# Designing a minibinder against bacterial dihydrofolate reductase

Our target is bacterial dihydrofolate reductase: MTITLIAAVASNGVIGNNNNLPWRLPADMKYFKNNTIGKPVLMGRKTFESLSSPLKDRINVILSRTMEEAPEGCELVRSIPEALERYGDGELMVIGGAEIYEQMLNVANKLLLTEIGQAYEGDAYFPSFDSEIWSLSSRIMGEQDEKNQIPYSFCVYERALLE

We start from this minibinder: SLNKKVKKLAKNIDKSERIVLKILRKKGTKRARKQEVIYRASFNELRTDLKKAAEKNSLKMLLDTAKELVKVIIKFLKEQ

Here is the predicted structure of the unmutated complex.
Amino acid sequence: MTITLIAAVASNGVIGNNNNLPWRLPADMKYFKNNTIGKPVLMGRKTFESLSSPLKDRINVILSRTMEEAPEGCELVRSIPEALERYGDGELMVIGGAEIYEQMLNVANKLLLTEIGQAYEGDAYFPSFDSEIWSLSSRIMGEQDEKNQIPYSFCVYERALLE
Amino acid sequence: SLNKKVKKLAKNIDKSERIVLKILRKKGTKRARKQEVIYRASFNELRTDLKKAAEKNSLKMLLDTAKELVKVIIKFLKEQ
Repeated sequence: MTITLIAAVASNGVIGNNNNLPWRLPADMKYFKNNTIGKPVLMGRKTFESLSSPLKDRINVILSRTMEEAPEGCELVRSIPEALERYGDGELMVIGGAEIYEQMLNVANKLLLTEIGQAYEGDAYFPSFDSEIWSLSSRIMGEQDEKNQIPYSFCVYERALLE
Repeated sequence: SLNKKVKKLAKNIDKSERIVLKILRKKGTKRARKQEVIYRASFNELRTDLKKAAEKNSLKMLLDTAKELVKVIIKFLKEQ
């Protein structure tokens, strides 16, 4: 069982503003797709509503106590234990929003964080996490080019019981 | 007082979690390791509910949280 949080995070912790990303970073979109394709992706209702359509080639799992039924092509769970029971045998990807990241951090084993090397104004933040619990296992600096014009690095964190 | 009851239930949640996880860790199976994660999530949800009960100063929410703790323990025992 692997529970992985995946997010792009500004240097001041921002992950969103008004349900949108404050930046445009196609290399991160590709990284996100490559790491989530073929896997269940768990998200809150607001994150789902921010998508123009369900994520292709992934099992879209929405966490909501109030939604009456799953949208077409999606799955609905009412609690984190239910999500883990149904989708926790392989790798379960957690894609937001902020409240879902905060709740799942307690049970996650792995963080895939695209760390953006500048600050942005925003209203949604990635939860703080303890560096004594979470160890940086990989950092790969992203290349800047015509389409990716901000500093960014792909970082992998693992829970401290993994060296 | 309600604050005393909140503190006592918090201790009972923590104690229950320690016992459940100790039993599952002793088994060491792939299924037991999955159950460890699921039960950690369940006990964390109870703590969230307890915090809400305390913030709203609600005895009803406190008692509902205590009932859910019992349900989590019963579910665990049935799965053993």

Every structure and every verdict on binding here comes from computation, with no experiment behind it.

## The middle of helix 2 and the flanking helices

We begin with the binder mutations R40K+E45G, and predicted binding is essentially unchanged. Binder Arg40 hydrogen-bonds to the backbone of target Asn106 and rests against Val107, but it also sits near the target's positive Arg159. Lysine only grazes Val107. Glycine gives up Glu45's hydrogen bond to the backbone of target Ile80 and its contact with Pro81. Easing the repulsion, along with a new hydrogen bond from binder Asn44 to target Asn106, may offset these losses. The starting design remains our parent sequence, the one we mutate next.

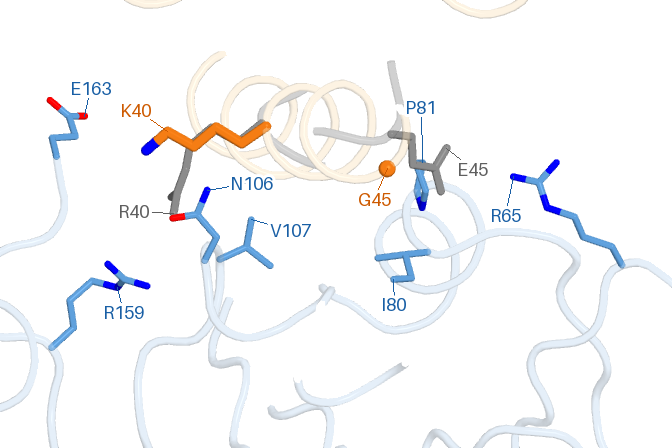
R40K+E45G near target Ile80, Pro81, Asn106, Val107 and Arg159, with old side chains in gray, new ones in orange and target residues in blue. Throughout, dashed lines are the polar contacts of just the one model drawn; some don't hold up in repeat predictions, and the text doesn't count them.

Next comes L21R+L62F, which is predicted to bind better and becomes the parent sequence. Neither position 21 on binder helix 1 nor position 62 on helix 3 holds a lasting contact with the target, before or after. Elsewhere, binder Arg25 gains a salt bridge to target Glu163, and binder Arg40 is no longer close to target Arg159. The benefit may be indirect, and we cannot assign it to either mutation.

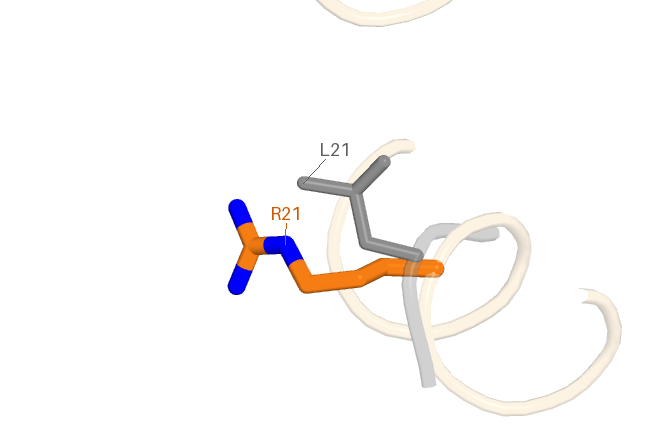
L21R, with no target residue near enough to be drawn.

With S42A, predicted binding stays about level, so we keep serine. Either small side chain just brushes target Pro81. Around target Glu85, binder Lys75 takes over a salt bridge from binder Arg31, while the binder's Glu79 brings a like charge close. The bridge from binder Arg25 to target Glu163 also goes, yet the net effect appears small.

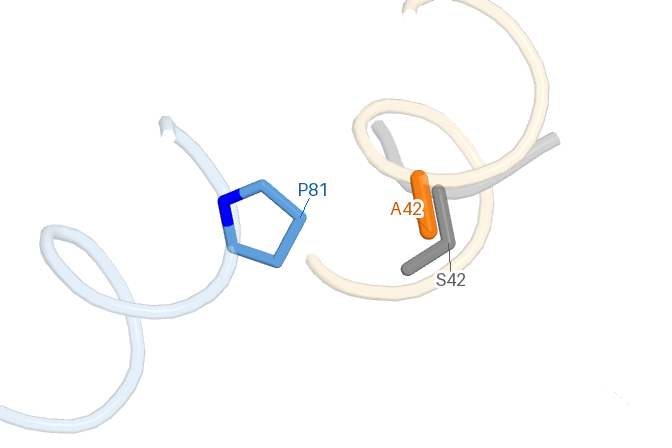
S42A beside target Pro81.

Now take V37I+N44A+T48H. This mutant is a far better predicted binder, and all three mutations carry forward. Binder Ile37 keeps valine's contact with target Met1, though not with Val107. Ala44 gives up asparagine's hydrogen bond to target Asn106 and only skims Gln103. Where Thr48 has no stable partner, His48 lies against target Glu99 and Gln103. Binder Glu45 also settles against target Ser79 and Ile80.

There are costs: binder Arg25 and Arg31 lose their salt bridges, and binder Arg40 is back near target Arg159. The larger histidine plausibly spans a gap that threonine cannot, but the mutations arrive together and must share the credit.

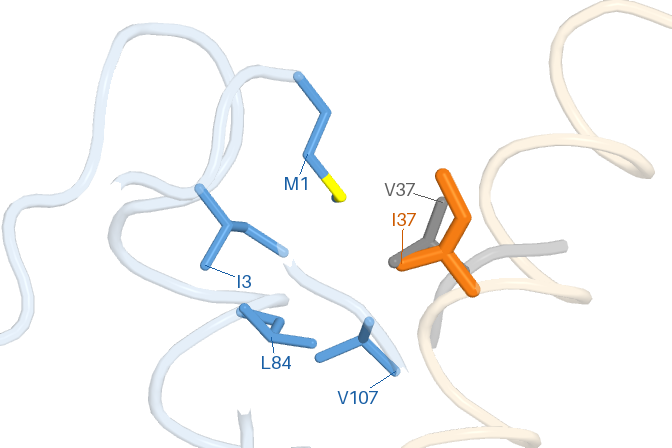
V37I among target Met1, Ile3, Leu84 and Val107.

## The charged side chains of helix 2

E45Y on its own is predicted to weaken binding severely. In the parent sequence, Glu45 nestles against target Ser79 and Ile80 and hydrogen-bonds to the Ile80 backbone. A carboxylate suits such a spot at the start of a helix, where backbone amides often lack partners. With tyrosine, the binder cannot be placed reliably on the target, so we can only infer that the bulky neutral ring is a poor substitute.

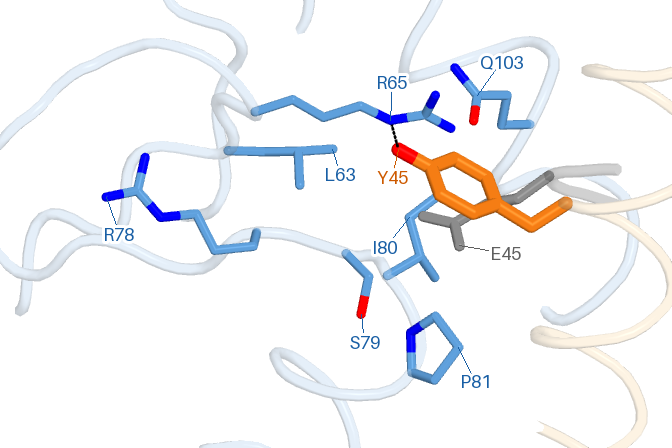
E45Y with target Arg65, Ser79, Ile80 and Pro81 among its neighbors.

For R40Y+D49L, predicted binding is sharply reduced. Tyr40 lies against target Asn106, Val107 and Leu162 but lacks arginine's backbone hydrogen bond. Leu49 cannot replace the salt bridge from Asp49 to target Arg65, and binder Glu45 loses its snug fit against target Ser79 and Ile80. Binder Arg33, Glu36 and Ile37 do pick up contacts with target Leu161 or Leu162, but apparently these cannot make up the difference.

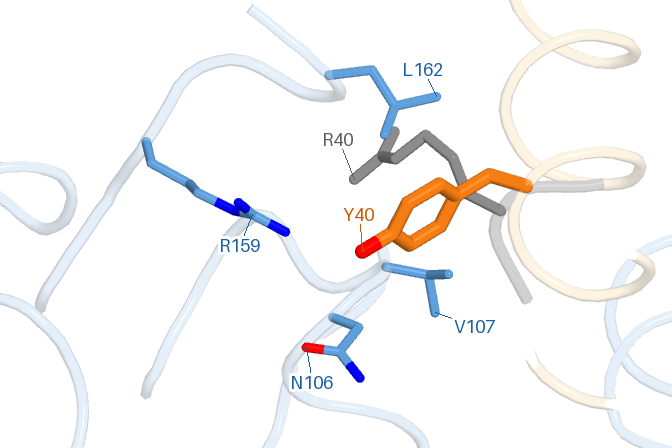
R40Y near target Asn106, Val107, Arg159 and Leu162.

The mutant K8I+R21L+K51R is predicted to bind much worse. Binder position 8 stays clear of the target, Leu21 loses arginine's faint contact with target Leu162, and Arg51 preserves lysine's salt bridge to target Glu102. Binder Glu45 trades its close fit on target Ile80 for a salt bridge with Arg65. These modest shifts do not explain so large a drop.

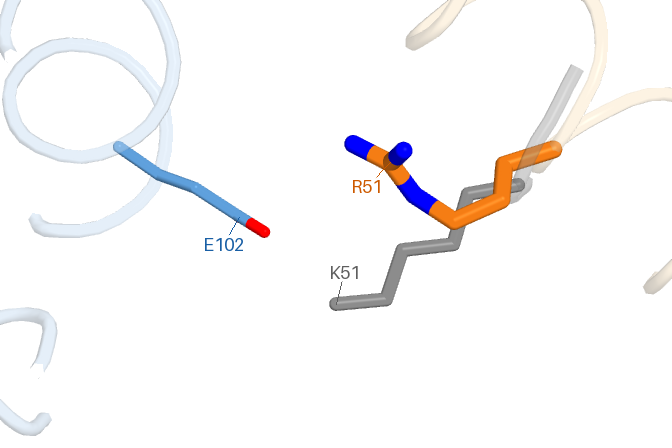
K51R beside target Glu102.

K34E+I37M+E45P gives a far poorer predicted binder, with no dependable bound structure. In the parent sequence, Lys34 and Ile37 both lean on target Met1, Lys34 pairs with target Asp89, and Glu45 holds the backbone of target Ile80. Glutamate at 34 would face a like charge, while proline at 45 removes the carboxylate and may distort helix 2. Either could be costly, and we cannot separate out the effect of Met37.

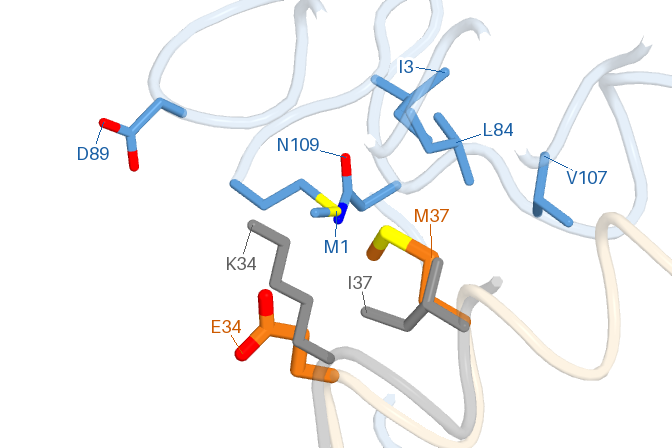
I37M and K34E near target Met1, Ile3, Leu84 and Asp89.

## Helix 1 and the target's tail

Turning to R21N+R25K, we find predicted binding reduced. Both binder arginines lightly touch Leu162, near the target's C terminus, and neither replacement keeps that contact. Binder Ala41 also comes away from target Pro81. Perhaps the long arginines help set the binder's orientation, although we cannot tell which mutation matters.

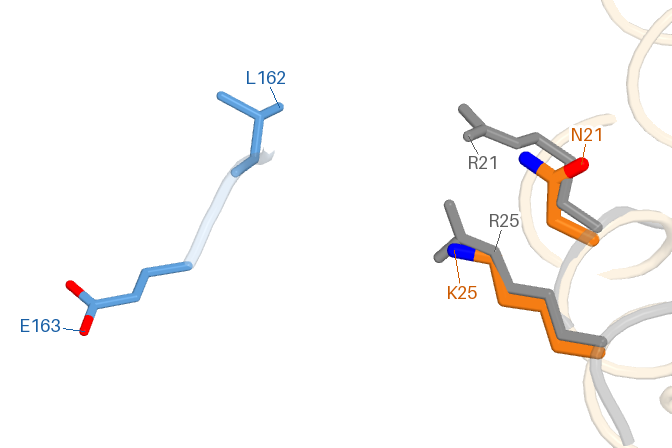
R25K and R21N near target Leu162 and Glu163.

## Around target Pro81, Arg65 and Glu102

S42Y+D49Q+K51R is predicted to weaken binding greatly. Tyr42 does more than serine, resting on target Pro81 and hydrogen-bonding to Glu85. Farther along the helix, however, binder positions 49, 51 and 52 lose their salt bridges to target Arg65, Glu102 and Glu99, respectively, and binder Glu45 sits less closely. Those losses probably outweigh the local gain.

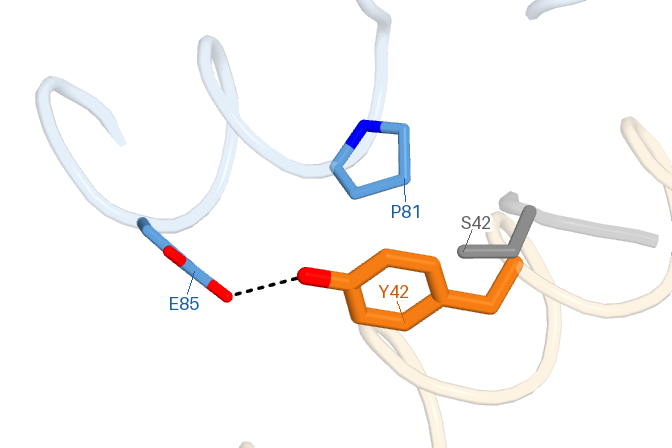
S42Y beside target Pro81 and Glu85.

With I37S+D49N, predicted binding falls steeply. Ser37 still reaches target Met1, though it offers less nonpolar surface than isoleucine. Asn49 has nearly the shape of aspartate but no charge, and the salt bridge to target Arg65 dwindles to a glancing contact. Binder Glu45 also loses its hold on target Ser79 and Ile80, including the hydrogen bond. This suggests that Asp49 helps seat Glu45, one helical turn away, although Ser37 may contribute to the loss.

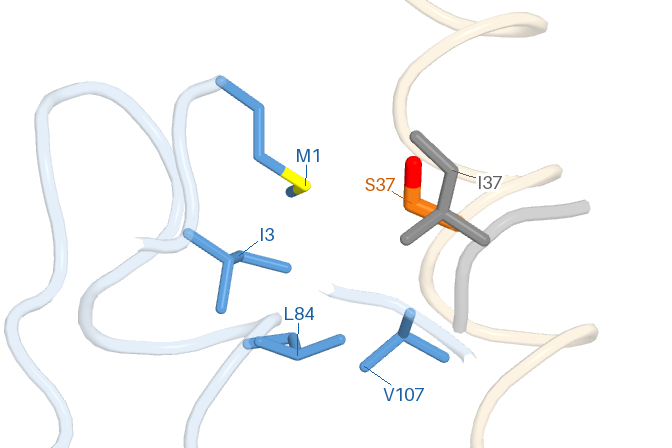
I37S among target Met1, Ile3, Leu84 and Val107.

Our next mutant, S42E+K51M, is a much poorer predicted binder. Glu42 makes fuller contact with target Pro81 than serine does, while neutral Met51 forfeits the salt bridge to target Glu102. The missing charge pair is one likely cause. Another is the new negative charge in the neighborhood of target Glu85.

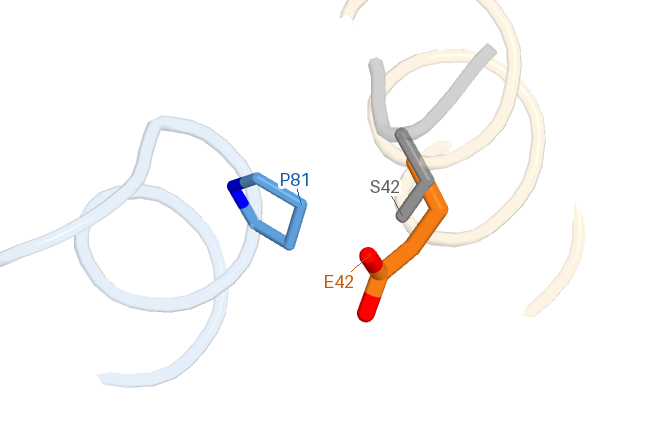
S42E beside target Pro81.

R21I+E45N+D49Y is predicted to bind far worse, and no trustworthy arrangement of the complex emerges. This mutant replaces the arginine that skims target Leu162, and it removes the carboxylates that engage the target's Ile80 backbone and Arg65. Losing those acids is the likelier explanation, but we have no new contacts to inspect.

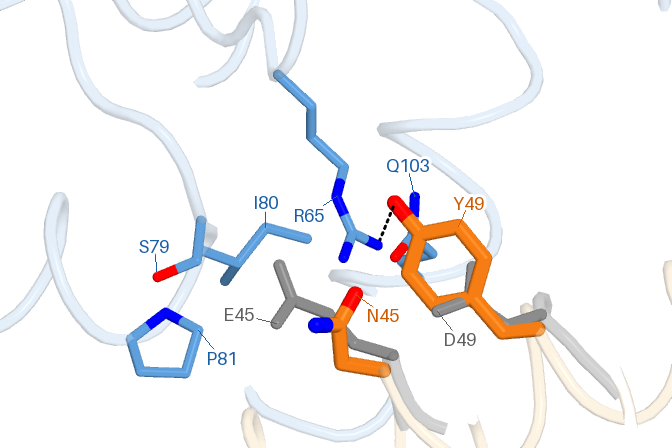
E45N and D49Y near target Arg65, Ser79, Ile80 and Pro81.

## The edge by target Arg159 and Leu162

E17Q+R21V leaves predicted binding about the same, and the parent sequence stands. Binder position 17 has no regular partner in either form, and Val21 drops arginine's light touch on target Leu162. In this setting, at least, Arg21 seems dispensable.

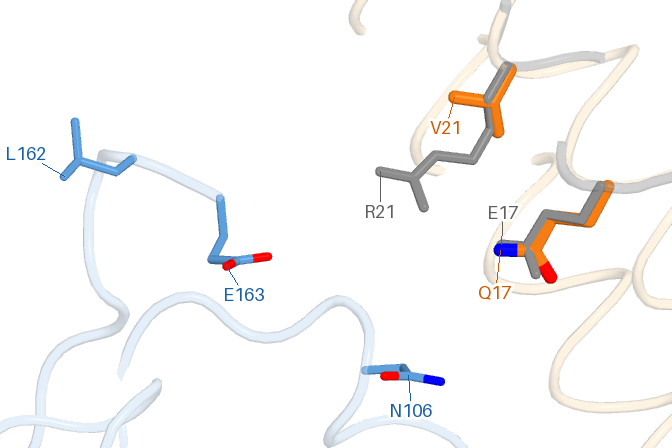
R21V and E17Q near target Asn106, Leu162 and Glu163.

The single mutation R40L is predicted to strengthen binding, and it joins the parent sequence. Leucine surrenders the hydrogen bond to the backbone of target Asn106 and only grazes Val107, but it also removes a positive charge beside target Arg159. Meanwhile, binder Arg25 gains a hydrogen bond to the backbone of target Leu162, and binder Ile37 closes against that same residue.

Relief of repulsion may let this edge settle. Tyrosine also removes the charge, but we see it only alongside D49L, which could mask any benefit.

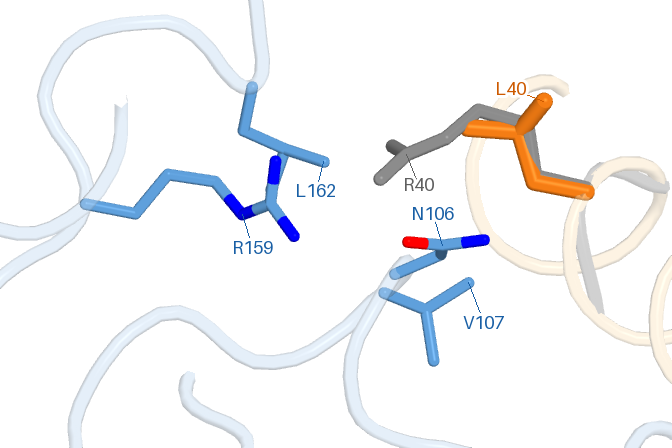
R40L near target Asn106, Val107, Arg159 and Leu162.

On this parent sequence we try R21L, and predicted binding is greatly reduced. With Leu40 in place, Arg21 hydrogen-bonds to the backbone of target Leu162, which a leucine side chain cannot do. Binder Arg25 and Ile37 lose their grip on that residue too, and binder Ile38 parts from target Leu84. Compare the tolerated E17Q+R21V: Arg21 seems to have become important now that it has a hydrogen bond to make.

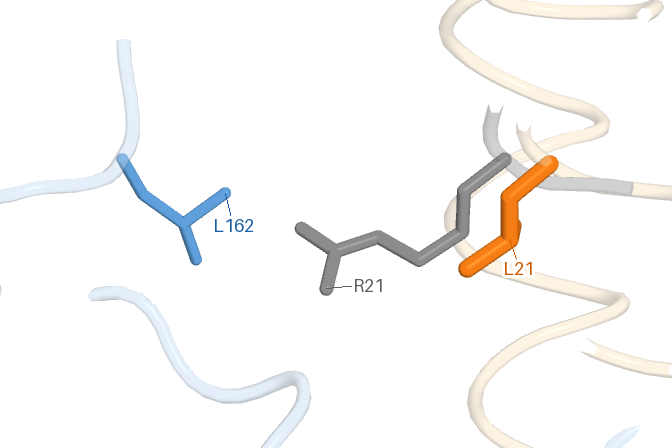
R21L beside target Leu162.

## The site facing target Glu102

For K51R+L77K, predicted binding hardly moves, and we adopt neither mutation. Arg51 maintains the salt bridge to target Glu102, and binder position 77 stays off the interface. Binder Arg25 and Ile37 lose their contacts with target Leu162 at little apparent cost, so those losses alone probably do not account for the R21L result.

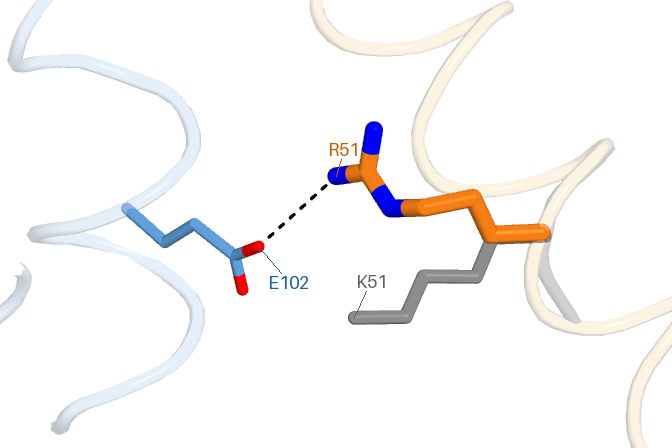
K51R, from the mutant K51R+L77K, beside target Glu102.

K51R alone leaves predicted binding effectively unchanged, so lysine stays. Both positive side chains pair with target Glu102. This suggests that the large drops in earlier mutants containing K51R come from the accompanying mutations or the combination, though the parent sequence differs there.

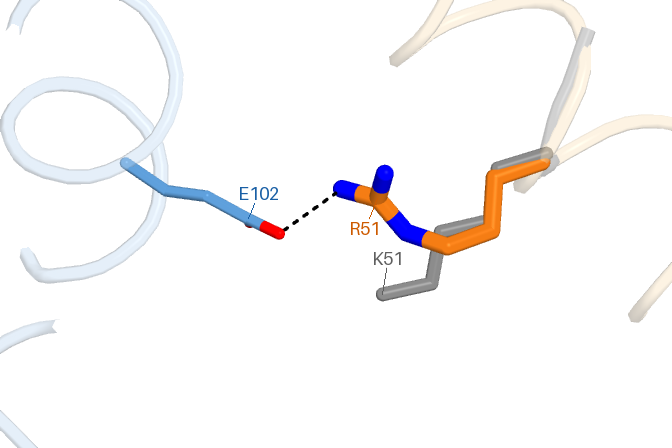
The single mutation K51R beside target Glu102.

## The whole interface

The best design overall carries L21R+V37I+R40L+N44A+T48H+L62F. It is predicted to bind far better than the starting design, and its interface is modelled with confidence.

Here is its sequence: SLNKKVKKLAKNIDKSERIVRKILRKKGTKRARKQEIIYLASFAELRHDLKKAAEKNSLKMFLDTAKELVKVIIKFLKEQ

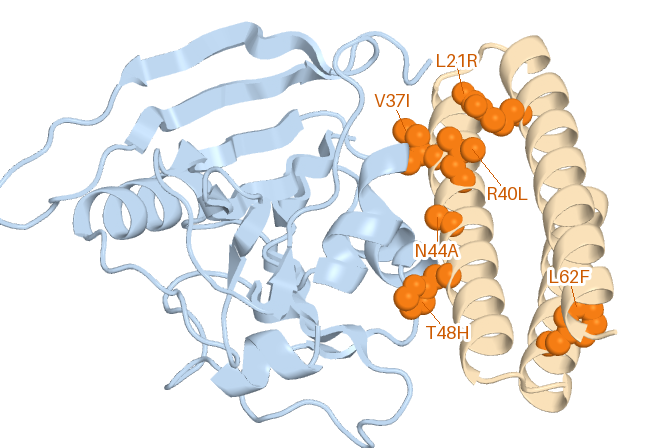
The whole final complex, with the target in pale blue, the binder in pale orange and side chains that differ from the start as orange spheres.

So what does this target want? The predictions favor a binder whose helix 2 combines nonpolar contact with matched charges. Binder Lys34 and Ile37 cover target Met1, binder Ile38 and Ala41 meet the target helix around Pro81, and binder His48 lies against target Glu99 and Gln103. The predictions favor acids at binder positions 45 and 49, facing the target's Ile80 backbone and Arg65, although Asp49 is never changed alone. Positive side chains at binder positions 34, 51, 52 and 75 answer target Asp89, Glu102, Glu99 and Glu85, respectively, and either lysine or arginine serves at 51.

At the edge, the predictions prefer leucine to arginine at binder position 40, near target Arg159, and with it an arginine at 21 to reach the backbone of target Leu162. They argue against replacing either acid in the developed interface and, less directly, against removing the charge at 51 or enlarging position 42. Extra contacts elsewhere bring no predicted gain in the mutants that break the salt bridges to target Arg65 or Glu102.